Biochemist: The target is the UPF0122 protein DWB64_02470 from Eubacteriales, possibly just one domain of it. The site spans its N-terminus and several helices. Our binder is an antibody Fv, numbered sequentially along each chain.

Target: MIEKKLELTLLFDFYGELLTEKQEEVMSLYLIDDYGFVEIGENLSISRQAVYDKIKKSTKMLYDYEDRLGLVKRYNERQLKLMNVVSKLESLRAYQETDGLNDIIEEVQAILSL

Starting Fv: VH: QVQLVQSGAEVKKPGSSVKVSCKASGGRIVEFDVSWVRQAPGQGLEWMGWINSFPERTNYAQKFQGRVIITADESSNTAYMELNSLKSEDTAVYYCAKAKENNDPFVLYFGIGALDIWGQGTMVTVSS VL: DIVLTQTPLSLPVSLGDQASISCRSSQSDNEILQRYLQHWYLQKPGQSPKLLIYKASNRASGVPDRFSGSGSGTDFTLKISRVEAEDLGVYFCSQGNRDGSLTFGAGTKLELK

Structure prediction before any mutation:
């Protein structure tokens, strides 16, 4: 059983299209639709063990892509930097309120929500 | 509740190797990260590395790079730490510890989670 | 490489005293991230370390509410409102690093006067 579904979902969001069609299908059922291994096996007419083996192999591929490309790491670093910018702008607004600060804060927050 | 039980104390000569085991119960080792931390007599804690068993990924402290090998075996539900080319300063208690589950997605690449379950420790003595 | 500086290294107390232990990081990066990466452990004599506080301020399971953690940026504090005999031992702070490594402070020994 894999307890790191949230981490895997983020990797799948960035790299899922680099998997084979069958790997992507299994991982989508597992990560997006939240199916168990037995349910996936029934859906795809394969054994529970075959489901486990596909998820294990696909998971290794996703981590290998991230090791080479670092896209999730860079995304997370950008998010942290933008959150820090928002924090600093909110502190500045609390000291000296201006209309332009509200617009800037809202624009940065919209970028964080993309 | 997860429990971690380590192998017994060992006495080693300089230049040899030691392999300490850490058996998990009450949980599956493939479902969490395991760190190895050592403590020399009268000293503080020193992180050595961690392993994620699924897929198998490791991270080693720079000080131990090239001397430490951390592995895991799914079938026995056991993690291992092997330290090579032992020196007298490697005399320490060696702990394995489970990382707490991290549900905060943006921190998954910026550090290890808190170590919430610890093994009992394994004394390794390196003497001539 | 991050260095964690704990002060004091030794803290003699009487039972019932308040106690305060500081942990300072040699580097600051992101205030939000720093709080997620900072933890406290207690090691009683002859025992393994035990998690006390995680993510700067969250008490681990079974930890009494006389323990509190706070801080941000590079400065974190552990407070004990009324020291009991079972609280004696060595307190370690830790911080996760961006490269996935972990650093411990040197420890603070809480001991009776």
């Amino acid at each position: 059983m894999i307890e790191k579904k949230l981490e895997l979902t983020l990797l799948f969001d960035f790299y899922g299209e680099l998997l084979t069609e069958k790997q992507e299908e299994v991982m989508s059922l597992y990560l997006i639709d939240d199916y168990g291994f037995v349910e996936i096996g029934e859906n795809l007419s394969i054994s529970r063990q075959a489901v486990y083996d596909k998820i294990k192999k696909s998971t290794k591929m996703l981590y290998d892509y991230e090791d080479r490309l670092g896209l999730v790491k860079r995304y997370n670093e950008r998010q942290l930097k933008l959150m820090n910018v928002v924090s600093k702008l909110e502190s500045l607004r609390a000291y000296q309120e201006t209309d332009g600060l509200n617009d800037i804060i809202e624009e940065v927050q919209a970028i964080l929500s993309l | 509740q997860v429990q971690l039980v380590q192998s017994g104390a060992e006495v080693k000569k300089p230049g040899s190797s030691v392999k300490v085991s850490c058996k998990a119960s009450g949980g599956r080792i493939v479902e969490f990260d395991v760190s190895w931390v050592r403590q020399a007599p009268g000293q503080g804690l020193e992180w050595m590395g961690w392993i994620n068993s699924f897929p198998e990924r490791t991270n080693y402290a720079q000080k131990f790079q090239g001397r430490v090998i951390i592995t895991a075996d799914e079938s026995s539900n056991t993690a291992y730490m092997e330290l090579n080319s032992l020196k007298s300063e490697d005399t320490a208690v060696y702990y394995c510890a489970k990382a707490k589950e991290n549900n905060d997605p943006f921190v998954l690449y910026f550090g290890i989670g808190a170590l919430d379950i610890w093994g009992q420790g394994t004394m390794v003595t390196v003497s001539s | 490489d991050i260095v964690l500086t704990q002060t004091p290294l030794s803290l003699p107390v009487s039972l019932g005293d308040q106690a305060s232990i500081s942990c300072r990081s040699s580097q600051s990066d992101n205030e939000i991230l720093q709080r997620y990466l900072q933890h406290w452990y207690l090691q009683k004599p002859g025992q393994s370390p035990k998690l006390l506080i995680y993510k700067a301020s969250n008490r681990a399971s079974g930890v009494p509410d006389r323990f509190s953690g706070s801080g941000s940026g590079t400065d974190f504090t552990l407070k004990i409102s009324r020291v009991e005999a079972e609280d004696l031992g060595v307190y370690f702070c830790s911080q996760g690093n961006r490269d996935g490594s972990l650093t411990f402070g040197a420890g603070t020994k809480l001991e009776l006067k």

Structural biologist: Every structure and outcome here is a computed prediction, with no measurement behind it.

Biochemist: The first step is VH R57→S + F106→P + Y109→H. What do the old residues touch?

Structural biologist: R57 lies against target Y63, F106 against target L80 and M83, and Y109 against target V72. The set is expected to reduce affinity, so the start remains the parent sequence. No reliable pose emerges, perhaps because three packing side chains shrink at once.

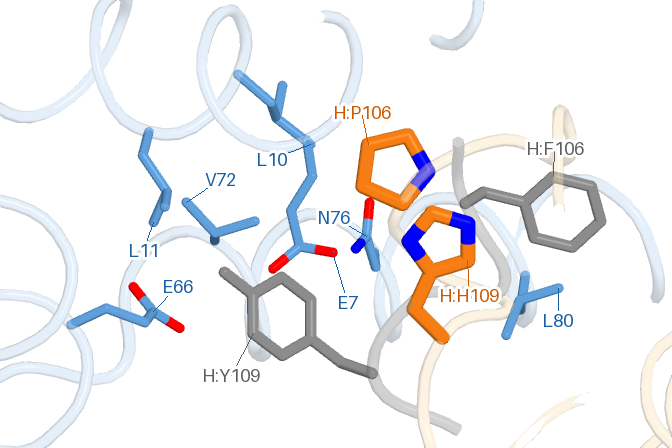
VH Y109→H + F106→P overlaid on the parent pose near target V72 and L80, with old side chains gray, new ones orange and target residues blue. Only one of the repeated predictions is pictured each time, with dashes for its possible hydrogen bonds; some don't hold up in repeat predictions, and the text doesn't count them.

Biochemist: What about VH F110→R + VL L33→R?

Structural biologist: F110 rests on target N76, E77 and L80, and L33 also meets that leucine. The modelled interaction gets weaker and the pose becomes uncertain. Charged groups probably make poor cover for a hydrophobic side chain.

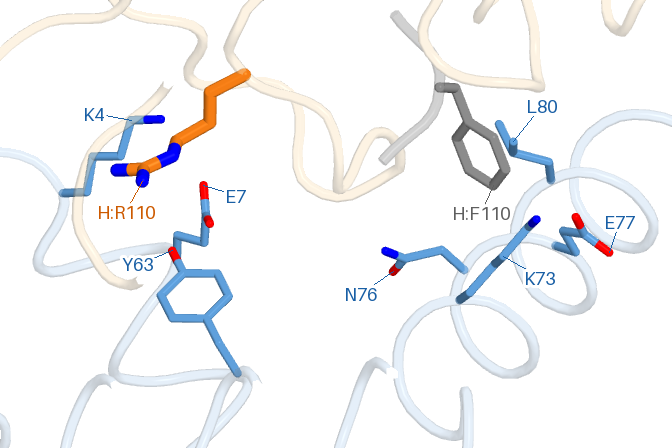
VH F110→R overlaid on the parent pose beside target N76, E77 and L80.

Biochemist: And VH E101→S alone?

Structural biologist: E101, in CDR-H3, only grazes target E3. Predicted affinity is essentially unchanged, and the parent sequence stays. Serine just brushes target M1 and E3, so removing this charge seems to achieve little.

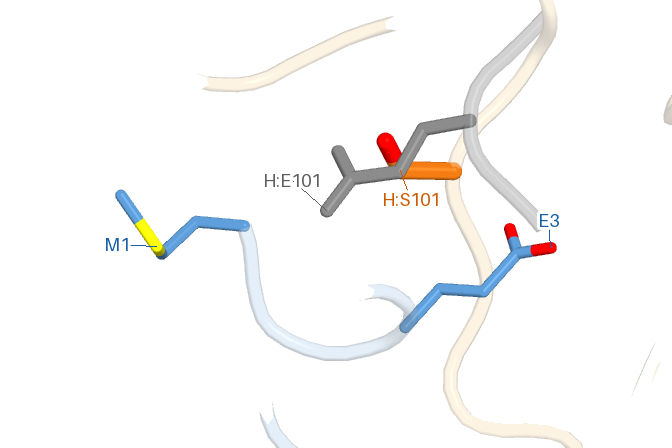
VH E101→S near target M1 and E3.

Biochemist: How does VH E31→Y + P55→E fare?

Structural biologist: E31 contacts target M1, while P55 sits on target T59 and Y63. This is a predicted loss, with no dependable pose. Bulk at the target's N-terminus or charge beside its tyrosine could be responsible.

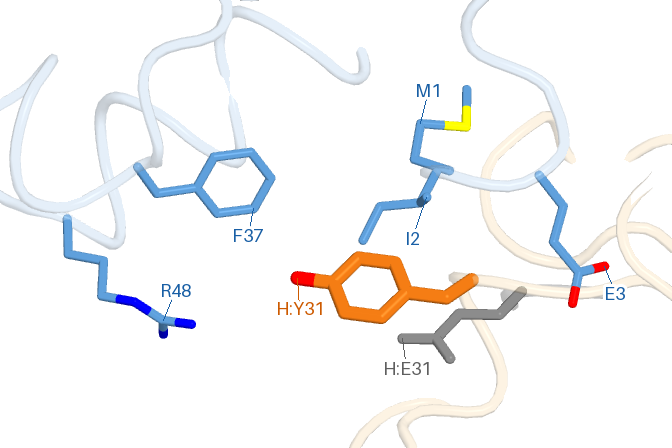
VH E31→Y beside target M1, I2 and E3.

Biochemist: Next comes VH E101→Y + P105→A + Y109→I.

Structural biologist: E101 and P105 skim target E3 and N76 respectively, and Y109 covers target V72. The prediction stays level, so none is kept. Y101 packs against target M1 and E3, with a backbone hydrogen bond to the latter. A105 reaches target L10, and I109 retains the valine. The contacts don't explain why nothing is gained.

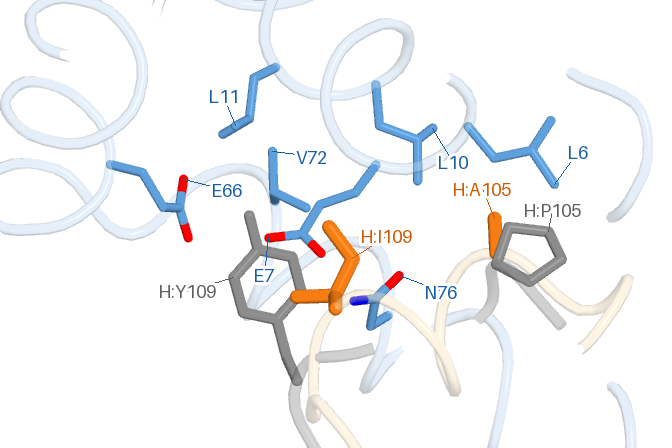
VH Y109→I + P105→A among target L10, V72 and N76.

Biochemist: What happens with VH L108→I + VL I32→L + VL R98→Y?

Structural biologist: L108 leans on target E7, I32 on target M83, and R98 forms a salt bridge with target E77. Affinity is expected to hold steady, and the parent sequence stands. I108 keeps its partner, L32 moves to target L80, and Y98 lies against target K73 and E77. VL N30 loses its hydrogen bond to the target L80 backbone. New packing may offset the lost polar bonds.

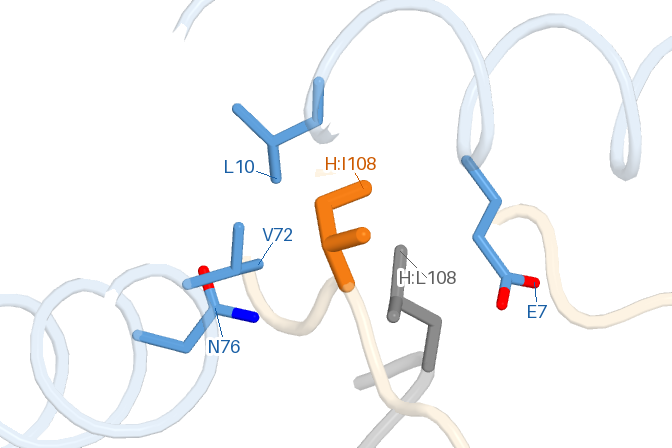
VH L108→I near target E7, L10 and V72.

Biochemist: And VH F54→Y + Y109→K?

Structural biologist: F54, in CDR-H2, nestles against target Y52 and K56, and Y109 against target V72. The variant is expected to be a weaker binder and has no trustworthy pose. Burying a hydroxyl or placing a charge beside valine could be costly.

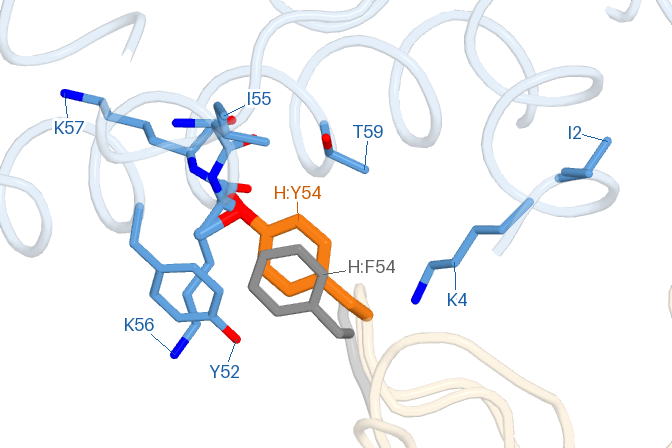
VH F54→Y beside target Y52, I55, K56 and T59.

Biochemist: Then VH F54→R + R57→N?

Structural biologist: These residues cover target Y52 and K56, and target Y63, respectively. The modelled interaction weakens, and the Fv cannot be placed with confidence. Arginine might be repelled by the target lysine, while asparagine offers the Y63 ring less surface.

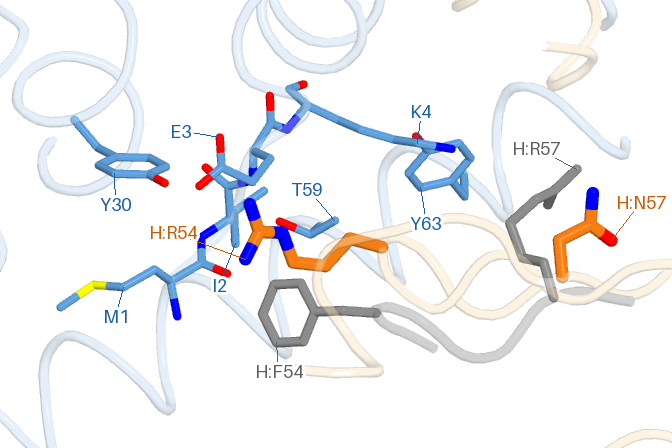
VH F54→R + R57→N overlaid on the parent pose near target K4, T59 and Y63.

Biochemist: What of VH L108→R + VH Y109→N + VL L33→T?

Structural biologist: The originals touch target E7, V72 and L80, in that order. There is no clear predicted change, so we keep the parent sequence. The pose shifts, though: R108 grazes target K73, and N109 and T33 have no lasting partners. The VL N30 hydrogen bond and VL R98 salt bridge disappear. In apparent compensation, VH V30 packs against target Y52, VH E31 hydrogen-bonds to target Y30, and VH E56 pairs with target K56.

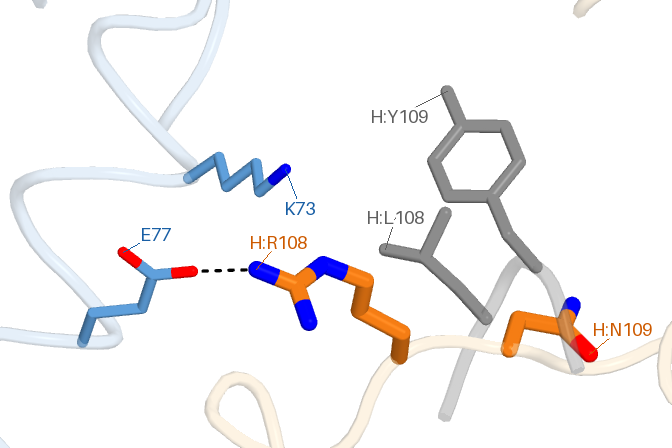
VH L108→R + Y109→N near target K73 and E77, with the parent overlaid on the new pose.

Biochemist: How about VH N52→E?

Structural biologist: N52 rests against target K4. The replacement is expected to reduce affinity, and no convincing pose remains. Glutamate looks attractive beside lysine, but VH D33 already pairs with it, so a second acid may bring mostly repulsion and a desolvation cost.

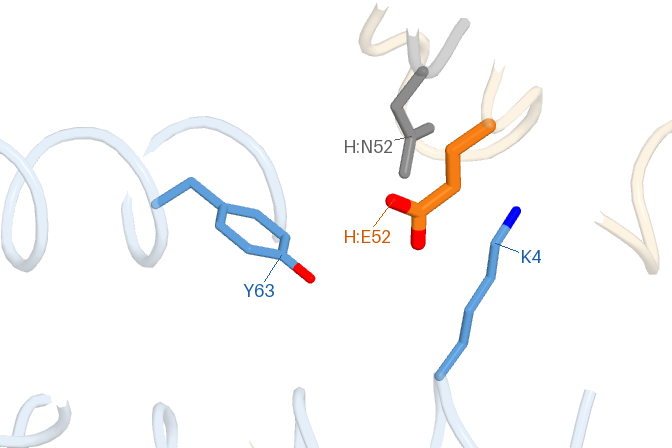
VH N52→E near target K4 and Y63.

Biochemist: And VH E31→D?

Structural biologist: E31 lies against target M1. The predicted effect is neutral, and it is not retained. Aspartate keeps both the charge and the contact, so its shorter reach seems unimportant.

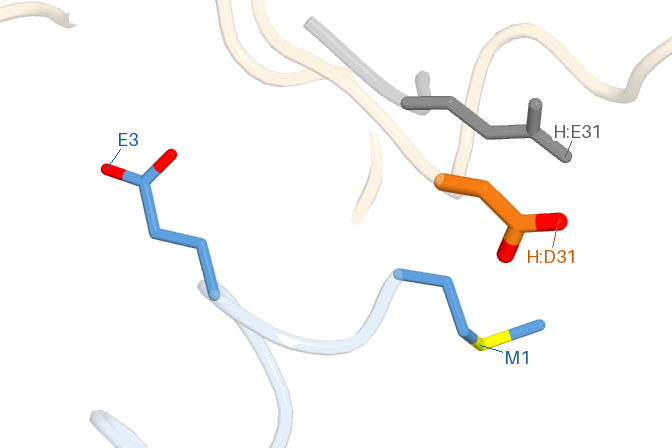
VH E31→D beside target M1 and E3.

Biochemist: Now VH F106→W + VL L33→W + VL R98→N.

Structural biologist: F106 and L33 share the target's L80 and M83 patch, and R98 pairs with target E77. The result is a predicted loss, with the pose unresolved. Two tryptophans may crowd the patch, and asparagine cannot form the salt bridge.

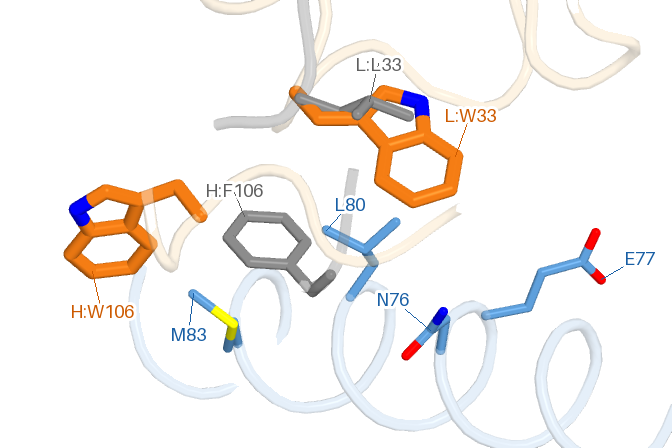
VH F106→W + VL L33→W overlaid on the parent pose near target L80 and M83.

Biochemist: What does VH L108→R do by itself?

Structural biologist: L108 packs against target E7. With arginine, the modelled interaction gets weaker and no pose is well supported. Leucine's shape may matter more than an opposite charge in this arrangement. Arginine was tolerated earlier only with other replacements and a shifted pose.

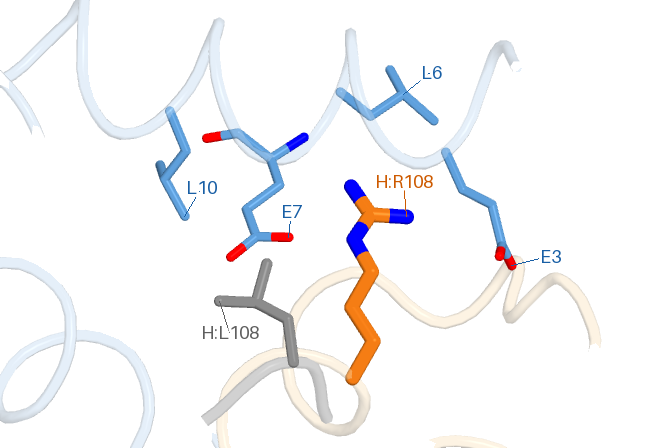
VH L108→R among target E3, L6, E7 and L10.

Biochemist: Next is VH E31→S + E101→P + P105→E.

Structural biologist: E31 touches target M1, E101 skims target E3, and P105 skims target N76. The set is expected to enhance affinity and becomes the parent sequence. S31 brushes target M1, I2 and E3, P101 packs against target E3, and E105 makes a backbone hydrogen bond with target N76. VH K98 gains a salt bridge to target E3, and VH F54 takes over target T59 from VH P55. Removing two acids near target E3 may favor that bridge, though no replacement can be credited alone.

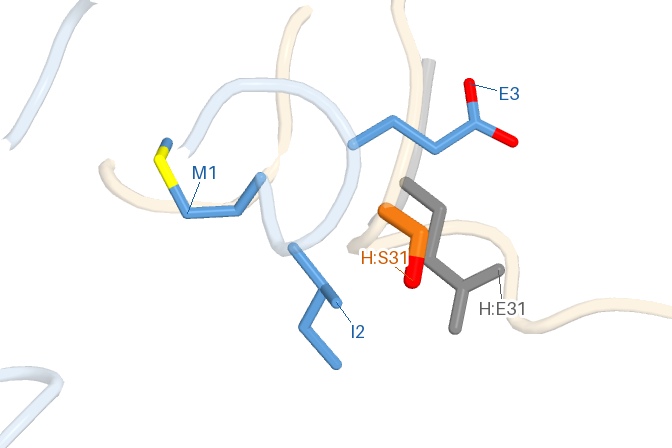
VH E31→S beside target M1, I2 and E3.

Biochemist: From there, what about VH S31→D + D104→Y?

Structural biologist: S31 lightly touches the target's first three residues, and D104 grazes target L6. This is expected to be a weaker binder, so it is dropped. The pose moves, leaving D31 skimming target M1 and K4, and Y104 against target L6. VH N52 gains a hydrogen bond to target K4, but VH D33 loses its salt bridge there. VH P55 leaves target K60 and reclaims target T59 from VH F54. The broken bridge may outweigh the additions.

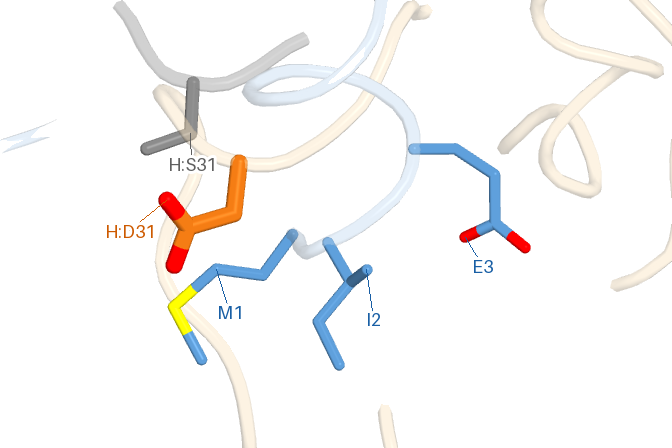
VH S31→D near target M1, I2 and E3.

Biochemist: And VH N52→Y + F106→L?

Structural biologist: N52 now hardly reaches target K4, while F106 covers target L80 and M83. The pair gives a predicted gain and is carried forward. VH Y52 packs against target K4, and L106 keeps only target M83. A neutral ring plausibly suits the lysine's hydrocarbon stem without competing with VH D33, but either replacement could be responsible.

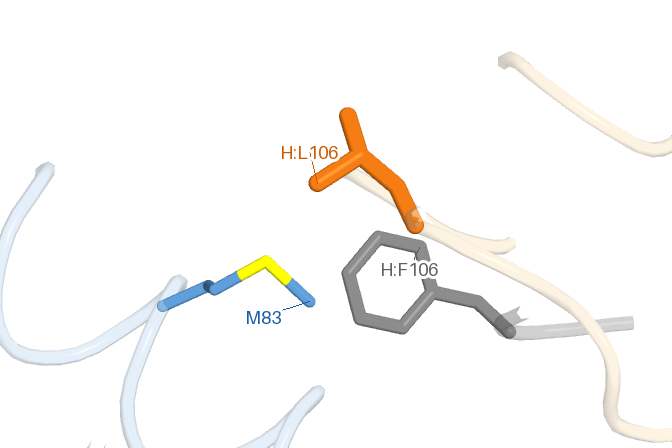
VH F106→L beside target M83, with the parent overlaid on the new pose.

Biochemist: What does VH P55→A do?

Structural biologist: P55 currently sits against target K60 and Y63. The modelled interaction gets stronger, and this becomes the parent sequence. Alanine keeps target Y63, which VH Y52 now also reaches, and VH E56 settles against target K60. A smaller, less constrained residue probably lets its CDR-H2 neighbors fit more closely.

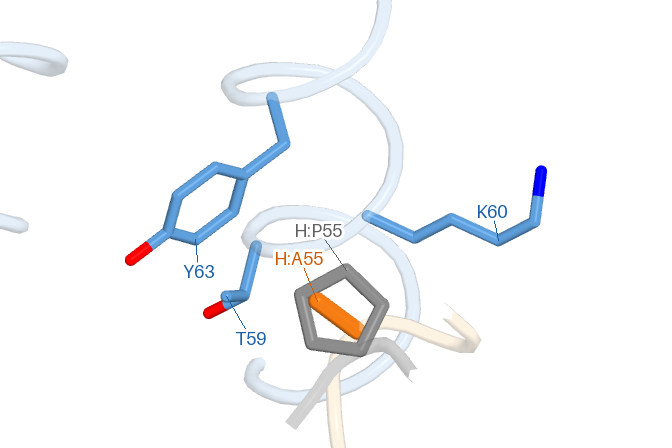
VH P55→A near target T59, K60 and Y63.

Biochemist: Which design is best overall?

Structural biologist: That one, carrying VH E31→S + N52→Y + P55→A + E101→P + P105→E + F106→L, with VL unchanged. It is expected to be a much stronger binder than the start, although confidence in its modelled interface is moderate.

Final Fv: VH: QVQLVQSGAEVKKPGSSVKVSCKASGGRIVSFDVSWVRQAPGQGLEWMGWIYSFAERTNYAQKFQGRVIITADESSNTAYMELNSLKSEDTAVYYCAKAKPNNDELVLYFGIGALDIWGQGTMVTVSS VL: DIVLTQTPLSLPVSLGDQASISCRSSQSDNEILQRYLQHWYLQKPGQSPKLLIYKASNRASGVPDRFSGSGSGTDFTLKISRVEAEDLGVYFCSQGNRDGSLTFGAGTKLELK

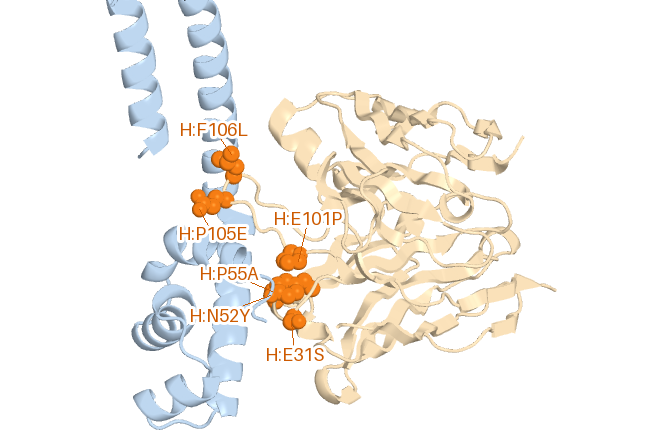
The final complex, with the target pale blue, the binder pale orange and side chains that differ from the start as orange spheres.

Biochemist: So what does this target want from a binder?

Structural biologist: The predictions favor a closely fitting CDR-H2: phenylalanine at VH 54 against target Y52, I55, K56 and T59, tyrosine at VH 52 across target K4 and Y63, and a small alanine at VH 55. At the target's N-terminus, the favored design has uncharged VH S31 hydrogen-bonding to the M1 backbone and VH P101 against E3.

Hydrophobic side chains carry the rest of the packing: VH L106 and VL I32 on target M83, VL L33 on target L80, and VH L108 and F110 on target E7, with L108 also reaching target V72. Salt bridges join VH D33 to target K4, VH K98 to target E3, VH R57 to target D67, framework VH E74 to target K56, and VL R98 to target E77, though the last appears replaceable.

The clearest things to avoid are glutamate at VH 52 and a lone arginine at VH 108, each a predicted loss despite an opposite charge nearby. More tentatively, since these come from combined replacements, the predictions argue against replacing VH F54 or R57, and against arginines or tryptophans around target L80.